# Reading an antibody interface, one substitution at a time

The target is a putative transcriptional regulator from Flavobacterium, possibly a single domain of it: MKAKRKEKKISQVQFAELLFMDQSQYNRREQGHIKISDAEWIKMAKLLQVSVDEIYESDIENYQTDNKNEENKFKNTIEIIIKISIKEAQELSNKLIYLLKNNTTK

The starting binder is an antibody Fv: VH: EVQLVESGGGLVQPGGSLRLSCAASGFDINYVVMHWVRQAPGKGLEWVAAISAMIDDTYYADSVKGRFTISADTSKNTAYLQMNSLRAEDTAVYYCSRSPGRQALDVWGQGTLVTVSS VL: DIQMTQSPSSLSASVGDRVTITCRASQDINNYLAWYQQKPGKAPKLLIYSASNLQSGVPSRFSGSRSGTDFTLTISSLQPEDFATYYCQQGYSPLSTFGQGTKVEIK

Co-folded model of the target and the binder:
């Protein structure tokens, strides 16, 4: 993640700002001191204009032995996308239910 | 020169809609957070909405959620505020601003007046 | 939401006076506190960011400090051009909030 951010010439201050994140909390994630959540990986990949699998696998490699298995990389990317899609669908559903209740009460 | 220019304000009836524009020059809106802040006549500042254009991540004050939509067109270097279901209490001068770091608003536009009245 | 409580709501002071305005956050906001000056009919102007950092072009008579969730804007020697309303703003939460403002009047 750090190498890709520097390649795109985005400072830590700018990156944290665009994520609505405290810079010190971002730096701890970039240094590997705090685990990056699935939602955060998706947002960071969007900012870097890369796929999640280009950066997410680096975090897995820090935990496990050198793993070049493309199937595992693909599965991890799919799991993250599914988790995020489910959360987004739940939020949309809740918003629609709220709007329907407001429209039907008078 | 870094500059923000708001437009699109005017007189509108309750329940109506307006779209405000904030044209940016001298910087790329992809690398800052863009904000809308309003000020009712004789009142203080009220933060309204913010967007991170690159990730299309948005936040709204409770007073405007579900009625207002902040957006950006990065090809035009412009932020927008779509205001629907307008109420008398939405009457204010609307400022756009940017935060390049620490969510501090370092550059402001001149403001555009929105009047919601019968 | 994080509430920002400013005090006083208004004050009158003479040219040369030391003026202190305070802002209290309802929870920890680290140093994500900014101060703004607004003159009648104009957009706000950033004075202080990150609680204590002076924005470029702002006179050195302005300073900011932090003690926990209490923040202070100080004008060391009030000038006639400092007649304005001052606002604090927290940017720690994605839902940013302003204090109610402090109107400074010159006697």
């Amino acid at each position: 993640m750090k190498a890709k951010r520097k390649e795109k010439k985005i400072s830590q201050v700018q990156f944290a700002e665009l994520l609505f994140m405290d810079q010190s909390q971002y730096n701890r994630r970039e240094q590997g001191h705090i685990k990056i959540s699935d939602a955060e990986w998706i947002k960071m990949a969007k900012l870097l204009q890369v796929s999640v699998d280009e950066i997410y696998e680096s975090d897995i490699e820090n935990y496990q032995t050198d793993n070049k298995n493309e199937e595992n990389k693909f599965k991890n990317t799919i799991e993250i996308i599914i988790k995020i899609s489910i959360k987004e669908a739940q939020e949309l559903s809740n918003k629609l239910i709220y709007l329907l209740k407001n429209n039907t009460t008078k | 020169e870094v500059q923000l220019v708001e437009s699109g304000g005017g007189l509108v009836q309750p329940g109506g809609s307006l779209r405000l524009s904030c044209a940016a020059s001298g910087f790329d809106i992809n690398y800052v957070v863009m904000h809308w802040v309003r000020q009712a006549p004789g009142k203080g500042l009220e933060w309204v909405a913010a967007i991170s254009a690159m990730i299309d991540d948005t936040y709204y004050a409770d007073s405007v959620k579900g009625r207002f939509t902040i957006s950006a067109d990065t090809s035009k270097n412009t932020a927008y505020l779509q205001m629907n279901s307008l109420r008398a209490e939405d009457t204010a001068v609307y400022y756009c601003s940017r935060s390049p770091g620490r969510q501090a608003l370092d550059v402001w536009g001149q403001g555009t007046l929105v009047t919601v009245s019968s | 939401d994080i509430q920002m409580t400013q005090s006083p709501s208004s004050l009158s002071a003479s040219v040369g006076d030391r003026v202190t305005i305070t802002c209290r956050a309802s929870q920890d906001i680290n140093n994500y506190l900014a101060w703004y000056q607004q003159k009648p009919g104009k957009a706000p102007k950033l004075l202080i960011y990150s609680a204590s950092n002076l924005q470029s072009g702002v006179p050195s008579r302005f300073s900011g400090s932090r003690s926990g969730t209490d923040f202070t804007l100080t004008i060391s020697s009030l000038q006639p051009e400092d007649f304005a309303t001052y606002y604090c703003q927290q940017g720690y939460s994605p839902l940013s909030t302003f204090g109610q403002g402090t109107k400074v009047e010159i006697k």

The site centers on a target loop containing Phe20, Met21 and Asp22. Flanking helices supply Gln14, Glu17 and Leu18 on one side and Gln23, Ser24 and Gln25 on the other, while another helical stretch adds Lys43, Lys46 and Leu47.

Binder residues carry H: for the heavy chain or L: for the light chain, and target residues have no prefix. Numbering runs sequentially along each chain and follows no antibody scheme. All structures and changes in binding here come from computation, not measurement.

## Around Glu17 and the neighboring loop

Problem: Candidate 1 makes H:Q103R in CDR-H3. H:Gln103 rests against Glu17 and hydrogen-bonds to it through both backbone and side chain. What does a positive charge do here?

Solution: Predicted affinity rises, and this becomes the current lead. H:Arg103 keeps the backbone bond, forms a salt bridge with Glu17 and reaches Phe20 and Met21, bonding to their backbones. Charge and length probably both help.

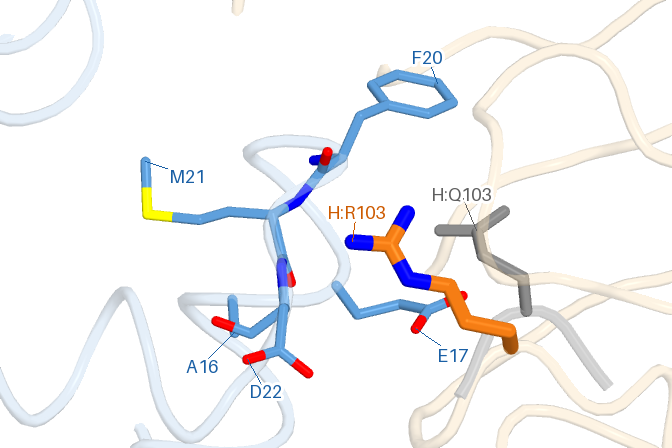
H:Q103R beside Glu17, Phe20 and Met21, with the old side chain gray, the new one orange and target residues blue. In every panel, a dashed line is a polar contact in that particular model; the text goes by what most predictions agree on, which may be fewer bonds.

Problem: Candidate 2 tries H:R103Y. Can an aromatic ring replace the arginine that spans Glu17, Phe20 and Met21?

Solution: It ranks lower and is dropped. No reliable pose emerges, but losing the charge opposite Glu17 is a plausible cause.

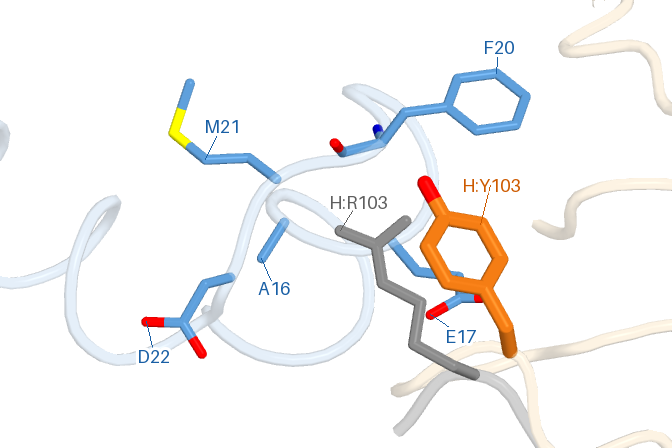
H:R103Y laid onto the earlier design's pose, near Glu17, Phe20 and Met21.

Problem: Candidate 3 makes L:Y32S in CDR-L1. L:Tyr32 leans on Asp22 and hydrogen-bonds to it and to the Gln23 backbone. What happens without the ring?

Solution: The modelled interface improves, so the substitution is kept. L:Ser32 still touches and bonds to Asp22. H:Arg103 also meets Asp22 now, though it gives up its bonds to the Phe20 and Met21 backbones. A compact hydroxyl may serve Asp22 with less crowding.

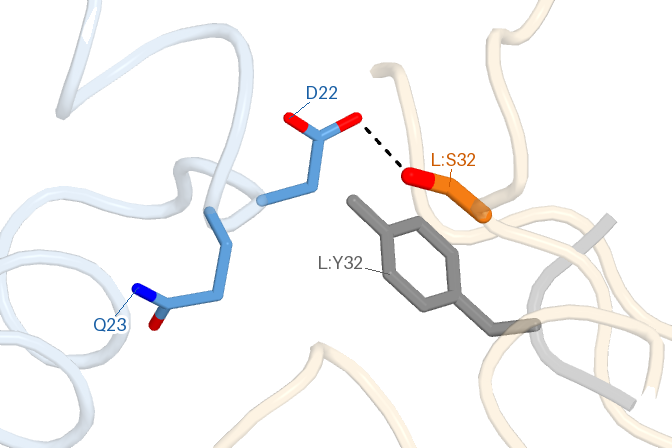
L:Y32S next to Asp22 and Gln23.

Problem: Candidate 4 introduces H:S52R in CDR-H2. H:Ser52 hydrogen-bonds to the Leu18 backbone and nestles against Leu18 and Phe20. How does arginine fare?

Solution: It scores far below the current lead. Its pose is uncertain, but a long, charged side chain probably has no room where serine sits so close to the target backbone.

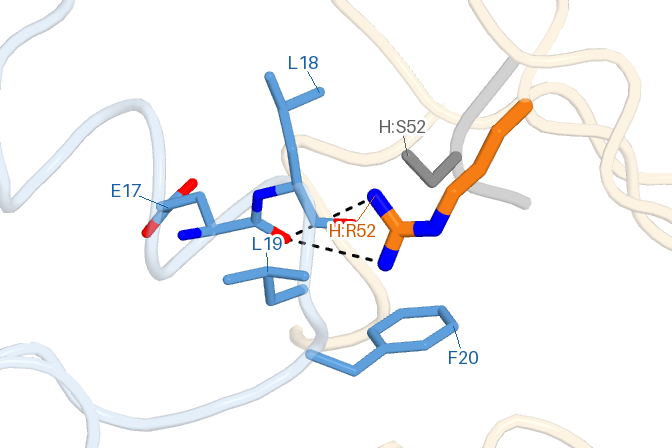
H:S52R with Glu17, Leu18, Leu19 and Phe20.

## The flanks, from Gln14 to Gln25

Problem: Candidate 5 pairs H:Y31N in CDR-H1 with L:Y92F in CDR-L3. H:Tyr31 only grazes Gln14 and Leu18, while L:Tyr92 lies against Gln25 and bonds to it through its own backbone. What follows from replacing both tyrosines?

Solution: The pair outperforms the current lead in silico and takes its place. H:Asn31 hydrogen-bonds to Gln14, L:Phe92 covers Asp22 and Gln25, and L:Asn30 gains a bond to Ser24. The new polar contacts or the ring's seating could explain the gain, as neither substitution is tested alone.

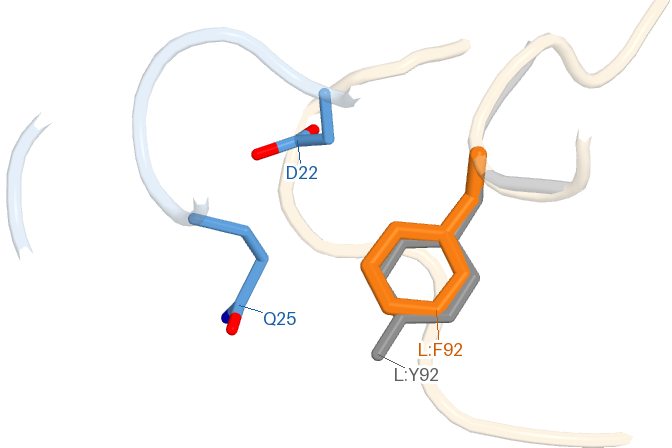
L:Y92F near Asp22 and Gln25, with the old binder laid onto the new pose.

Problem: Candidate 6 makes L:S32F, where serine hydrogen-bonds to Asp22. How does a ring without a hydroxyl compare?

Solution: Predicted affinity falls sharply. L:Phe32 touches Asp22 without bonding to it, and L:Asn30 loses its bonds to Asp22 and Ser24. Nonpolar bulk seems a poor neighbor for a carboxylate that both serine and tyrosine can bond to.

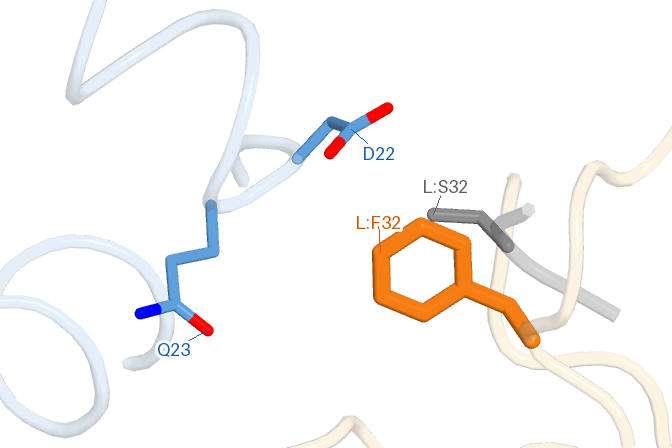
L:S32F beside Asp22 and Gln23.

## The surfaces facing Phe20

Problem: Candidate 7 tries H:V33K in CDR-H1. H:Val33 sits against Glu17 and Phe20. Does lysine suit these acidic and aromatic neighbors?

Solution: The modelled interface deteriorates badly. H:Lys33 forms a salt bridge with Glu17, but H:Arg103 loses its own. The lysine appears to compete for a partner already taken, while bringing a charge close to Phe20.

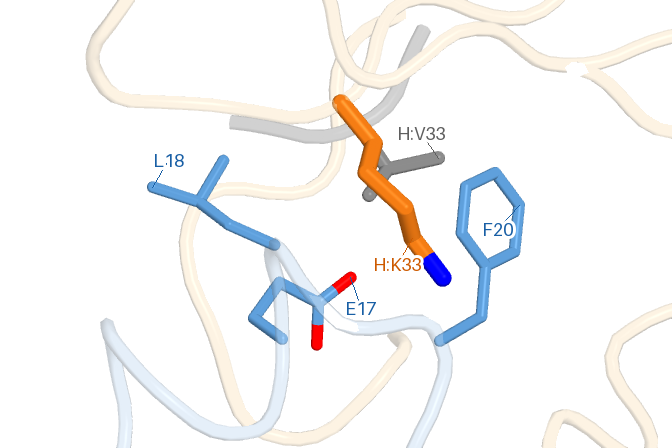
H:V33K among Glu17, Leu18 and Phe20.

Problem: Candidate 8 makes H:S52W. The serine bonds to the Leu18 backbone and touches Phe20. What does a large aromatic do in its place?

Solution: This candidate ranks far lower, with no dependable pose. As with arginine, size is the likely obstacle.

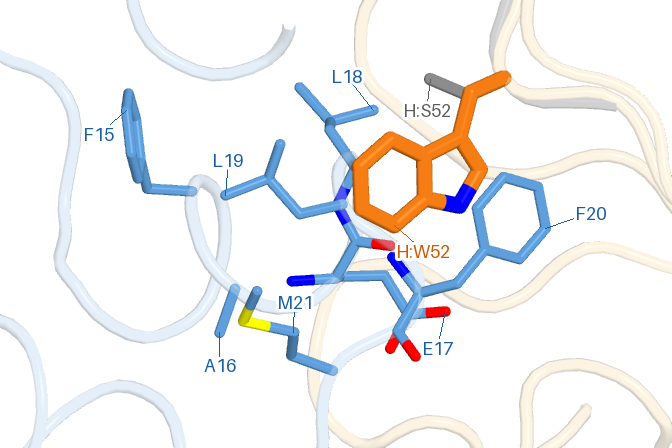
H:S52W laid onto the earlier design's pose, alongside target residues Phe15 through Met21.

Problem: Candidate 9 combines L:I29H in CDR-L1 and L:P94W in CDR-L3. L:Ile29 hardly reaches Asp22, and L:Pro94 rests on Phe20. How do aromatic replacements fare?

Solution: They underperform in silico. L:His29 makes no lasting target contact, and L:Trp94 still meets Phe20. H:Arg103 loses its salt bridge and H:Tyr59 its bond to Lys43, which suggests an indirect cost that cannot be assigned to either substitution.

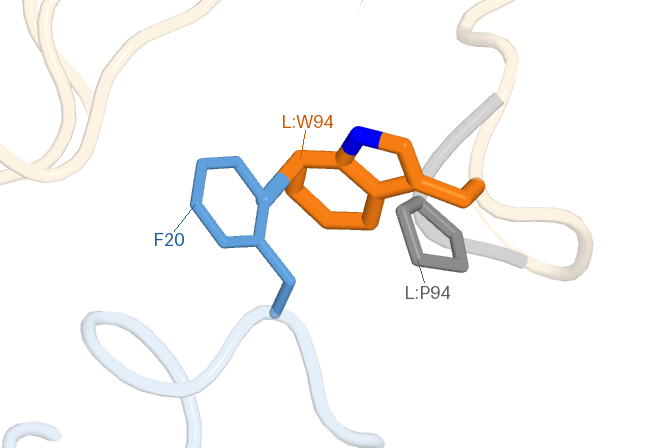
L:P94W against Phe20.

Problem: Candidate 10 joins H:S52L to H:P100N in CDR-H3. H:Ser52 bonds to the Leu18 backbone beside Phe20, while H:Pro100 skims Gln14 and Glu17. What is the net effect?

Solution: Predicted affinity falls steeply. H:Leu52 contacts Leu18 and Phe20 but lacks the hydrogen bond, and H:Asn100 finds no steady partner. H:Arg102 also loses its backbone bond to Glu17. Crowding at H:52 would fit the earlier results, though H:P100N may contribute.

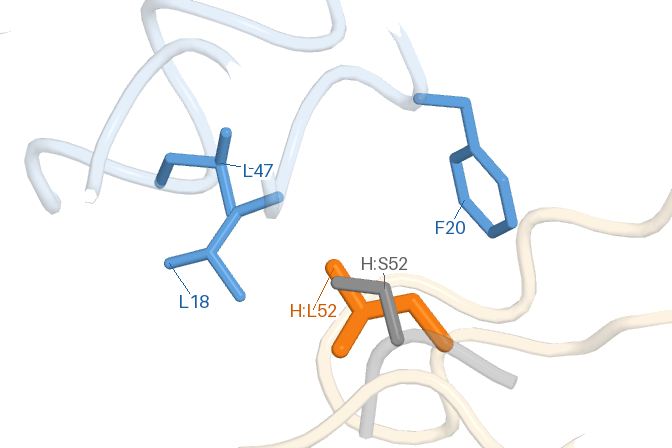
H:S52L with Leu18, Phe20 and Leu47.

Problem: Candidate 11 makes H:S52N and H:R103L. The serine engages Leu18 and Phe20, and the arginine pairs with Glu17 while lying along Phe20 and Met21. Can an amide and a hydrophobic side chain do these jobs?

Solution: The result scores well below the current lead, and no trustworthy pose is available. Extra bulk at H:52 and lost charge at H:103 are both plausible causes.

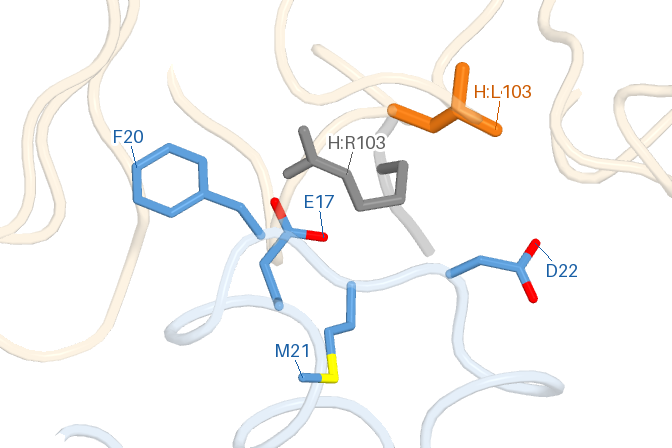
H:R103L laid onto the earlier design's pose, near Glu17, Phe20, Met21 and Asp22.

## Across the site, from the Lys43 helix to Glu17 and Asp22

Problem: Candidate 12 carries H:D57Y in CDR-H2 and H:S99N in CDR-H3. H:Asp57 touches Phe20 and forms a salt bridge with Lys43, and H:Ser99 hydrogen-bonds to Glu17. What do larger, neutral side chains bring?

Solution: The modelled interface deteriorates markedly. H:Tyr57 lies against Lys43 with no charge to pair, while H:Asn99 retains a bond to Glu17. The missing salt bridge is the clearest suspect, but crowding at H:99 remains possible.

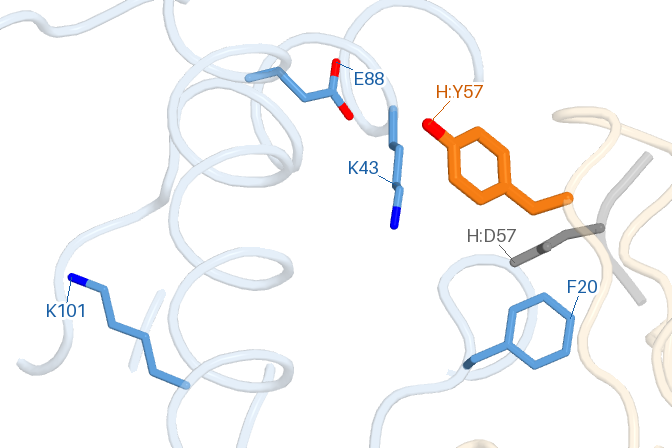
H:D57Y with Phe20, Lys43, Glu88 and Lys101 of the target.

Problem: Candidate 13 couples H:S99Y with L:F92M. H:Ser99 bonds to Glu17, and L:Phe92 covers Asp22 and Gln25. What comes of adding one ring and removing another?

Solution: It ranks much lower. Without a settled pose, the contacts cannot show why or which substitution is responsible.

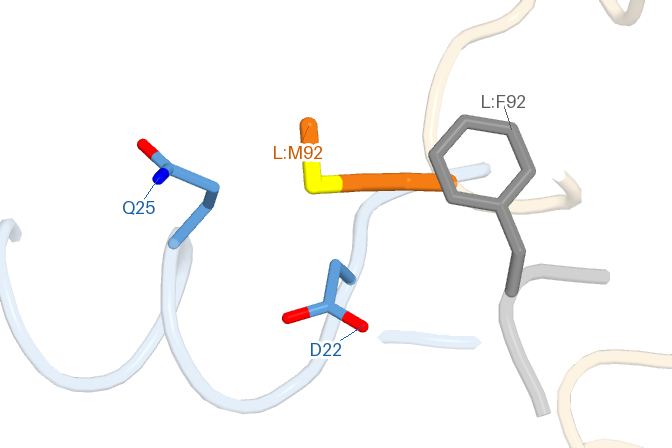
L:F92M beside Asp22 and Gln25.

Problem: Candidate 14 makes H:M54L in CDR-H2, where methionine leans on Leu47. Does a branched side chain matter?

Solution: Predicted affinity is essentially unchanged, and the current lead keeps methionine. H:Leu54 also contacts Leu47, so either hydrophobic residue seems adequate.

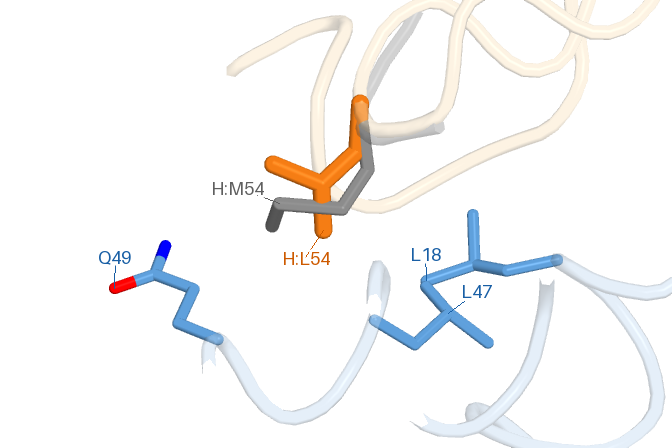
H:M54L near Leu18, Leu47 and Gln49.

Problem: Candidate 15 brings together H:A50V in CDR-H2 and L:N30M in CDR-L1. H:Ala50 touches Phe20, and L:Asn30 hydrogen-bonds to Asp22 and Ser24. How does a more hydrophobic pair perform?

Solution: It scores about level with the current lead and is not adopted. H:Val50 stays on Phe20, while L:Met30 only brushes Asp22 and Ser24. New packing of H:Val33 and H:Met54 against Leu18 may offset the lost bonds.

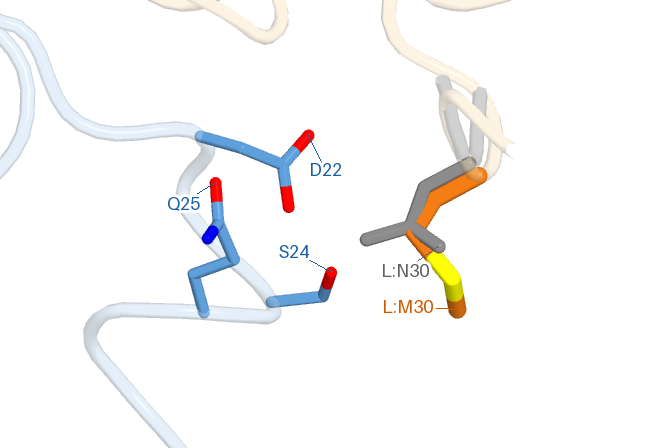
L:N30M alongside Asp22, Ser24 and Gln25.

Problem: Candidate 16 tries H:P100G. The proline has only glancing contact with Gln14 and Glu17. What does a more flexible backbone change?

Solution: The ranking hardly moves, so proline stays. H:Gly100 just skims Glu17, suggesting that the proline ring adds little here.

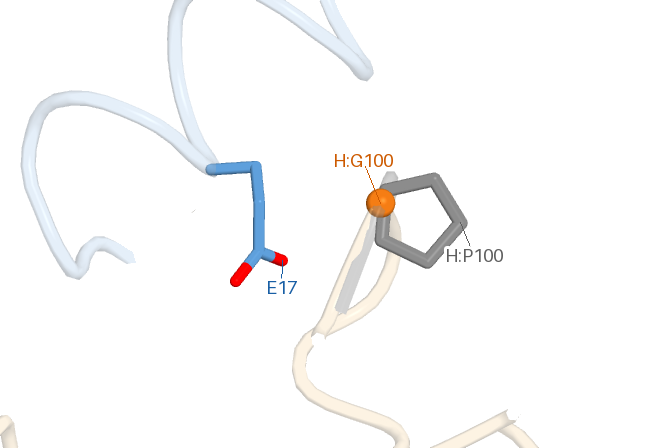
H:P100G near Glu17.

Problem: Candidate 17 makes H:I55D in CDR-H2 and L:S32R. H:Ile55 lies across Lys43, Lys46 and Leu47, with a backbone bond to Lys46, and L:Ser32 bonds to Asp22. What happens with complementary charges at both spots?

Solution: The candidate underperforms heavily in silico. L:Arg32 forms a salt bridge with Asp22, but H:Asp55 touches the lysines without forming one and loses the backbone bond. H:Ser52 also lets go of the Leu18 backbone. Lysine's long stem is nonpolar, so this patch may suit isoleucine better, although arginine's bulk could share the blame.

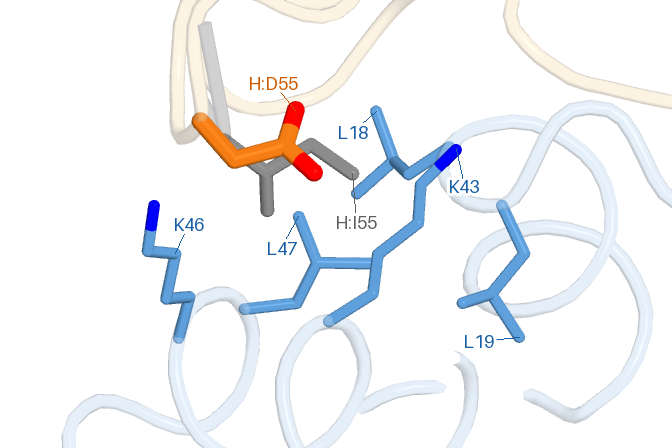
H:I55D among Leu18, Leu19, Lys43, Lys46 and Leu47.

Problem: Candidate 18 makes H:S99Y alone. Can tyrosine's hydroxyl take over serine's hydrogen bond to Glu17?

Solution: Predicted affinity falls a long way. H:Tyr99 presses on Glu17 without bonding to it, and H:Arg102 loses its backbone bond there. The ring probably carries the hydroxyl out of position, which could also account for candidate 13.

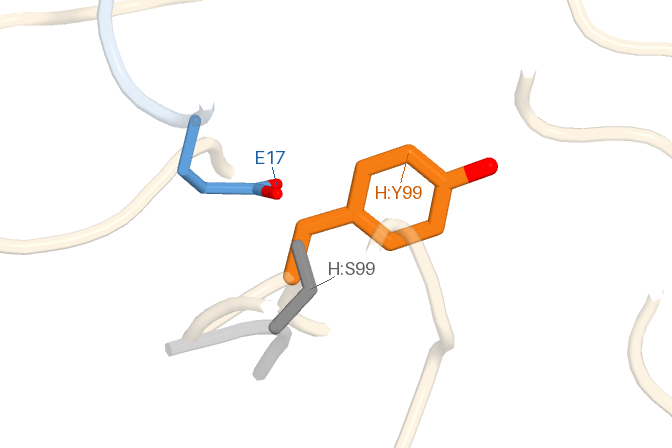
H:S99Y beside Glu17.

## The whole interface

The best design overall is candidate 5, which carries H:Q103R, L:Y32S, H:Y31N and L:Y92F. It ranks far higher than the start, and its predicted interface is moderately confident.

Its sequence is: VH: EVQLVESGGGLVQPGGSLRLSCAASGFDINNVVMHWVRQAPGKGLEWVAAISAMIDDTYYADSVKGRFTISADTSKNTAYLQMNSLRAEDTAVYYCSRSPGRRALDVWGQGTLVTVSS VL: DIQMTQSPSSLSASVGDRVTITCRASQDINNSLAWYQQKPGKAPKLLIYSASNLQSGVPSRFSGSRSGTDFTLTISSLQPEDFATYYCQQGFSPLSTFGQGTKVEIK

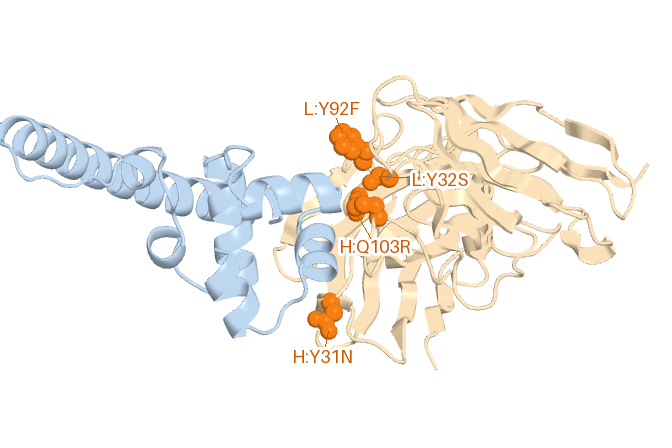
The final complex, with the target pale blue, the binder pale orange and side chains that differ from the start as orange spheres.

At Glu17, the predictions favor a positive partner, H:Arg103, supported by the small hydroxyl side chain of H:Ser99 and by backbone bonds from CDR-H3. Around Phe20, they favor compact packing from H:Val33, H:Ala50 and L:Pro94, with H:Ser52 bonded to the Leu18 backbone. On the Lys43 helix, the preferred model pairs H:Asp57 with that lysine and keeps hydrophobic side chains at H:54 and H:55, though the evidence for H:55 and H:57 comes from paired substitutions.

At the flanks, the predictions favor a small hydrogen-bond donor at L:32 facing Asp22, along with the combination of H:Asn31 and L:Phe92. They tolerate leucine at H:54, glycine at H:100, and H:A50V together with L:N30M. They argue against enlarging H:Ser52, placing tyrosine at H:99 or phenylalanine at L:32, removing the charge at H:103, or adding a competing one at H:33.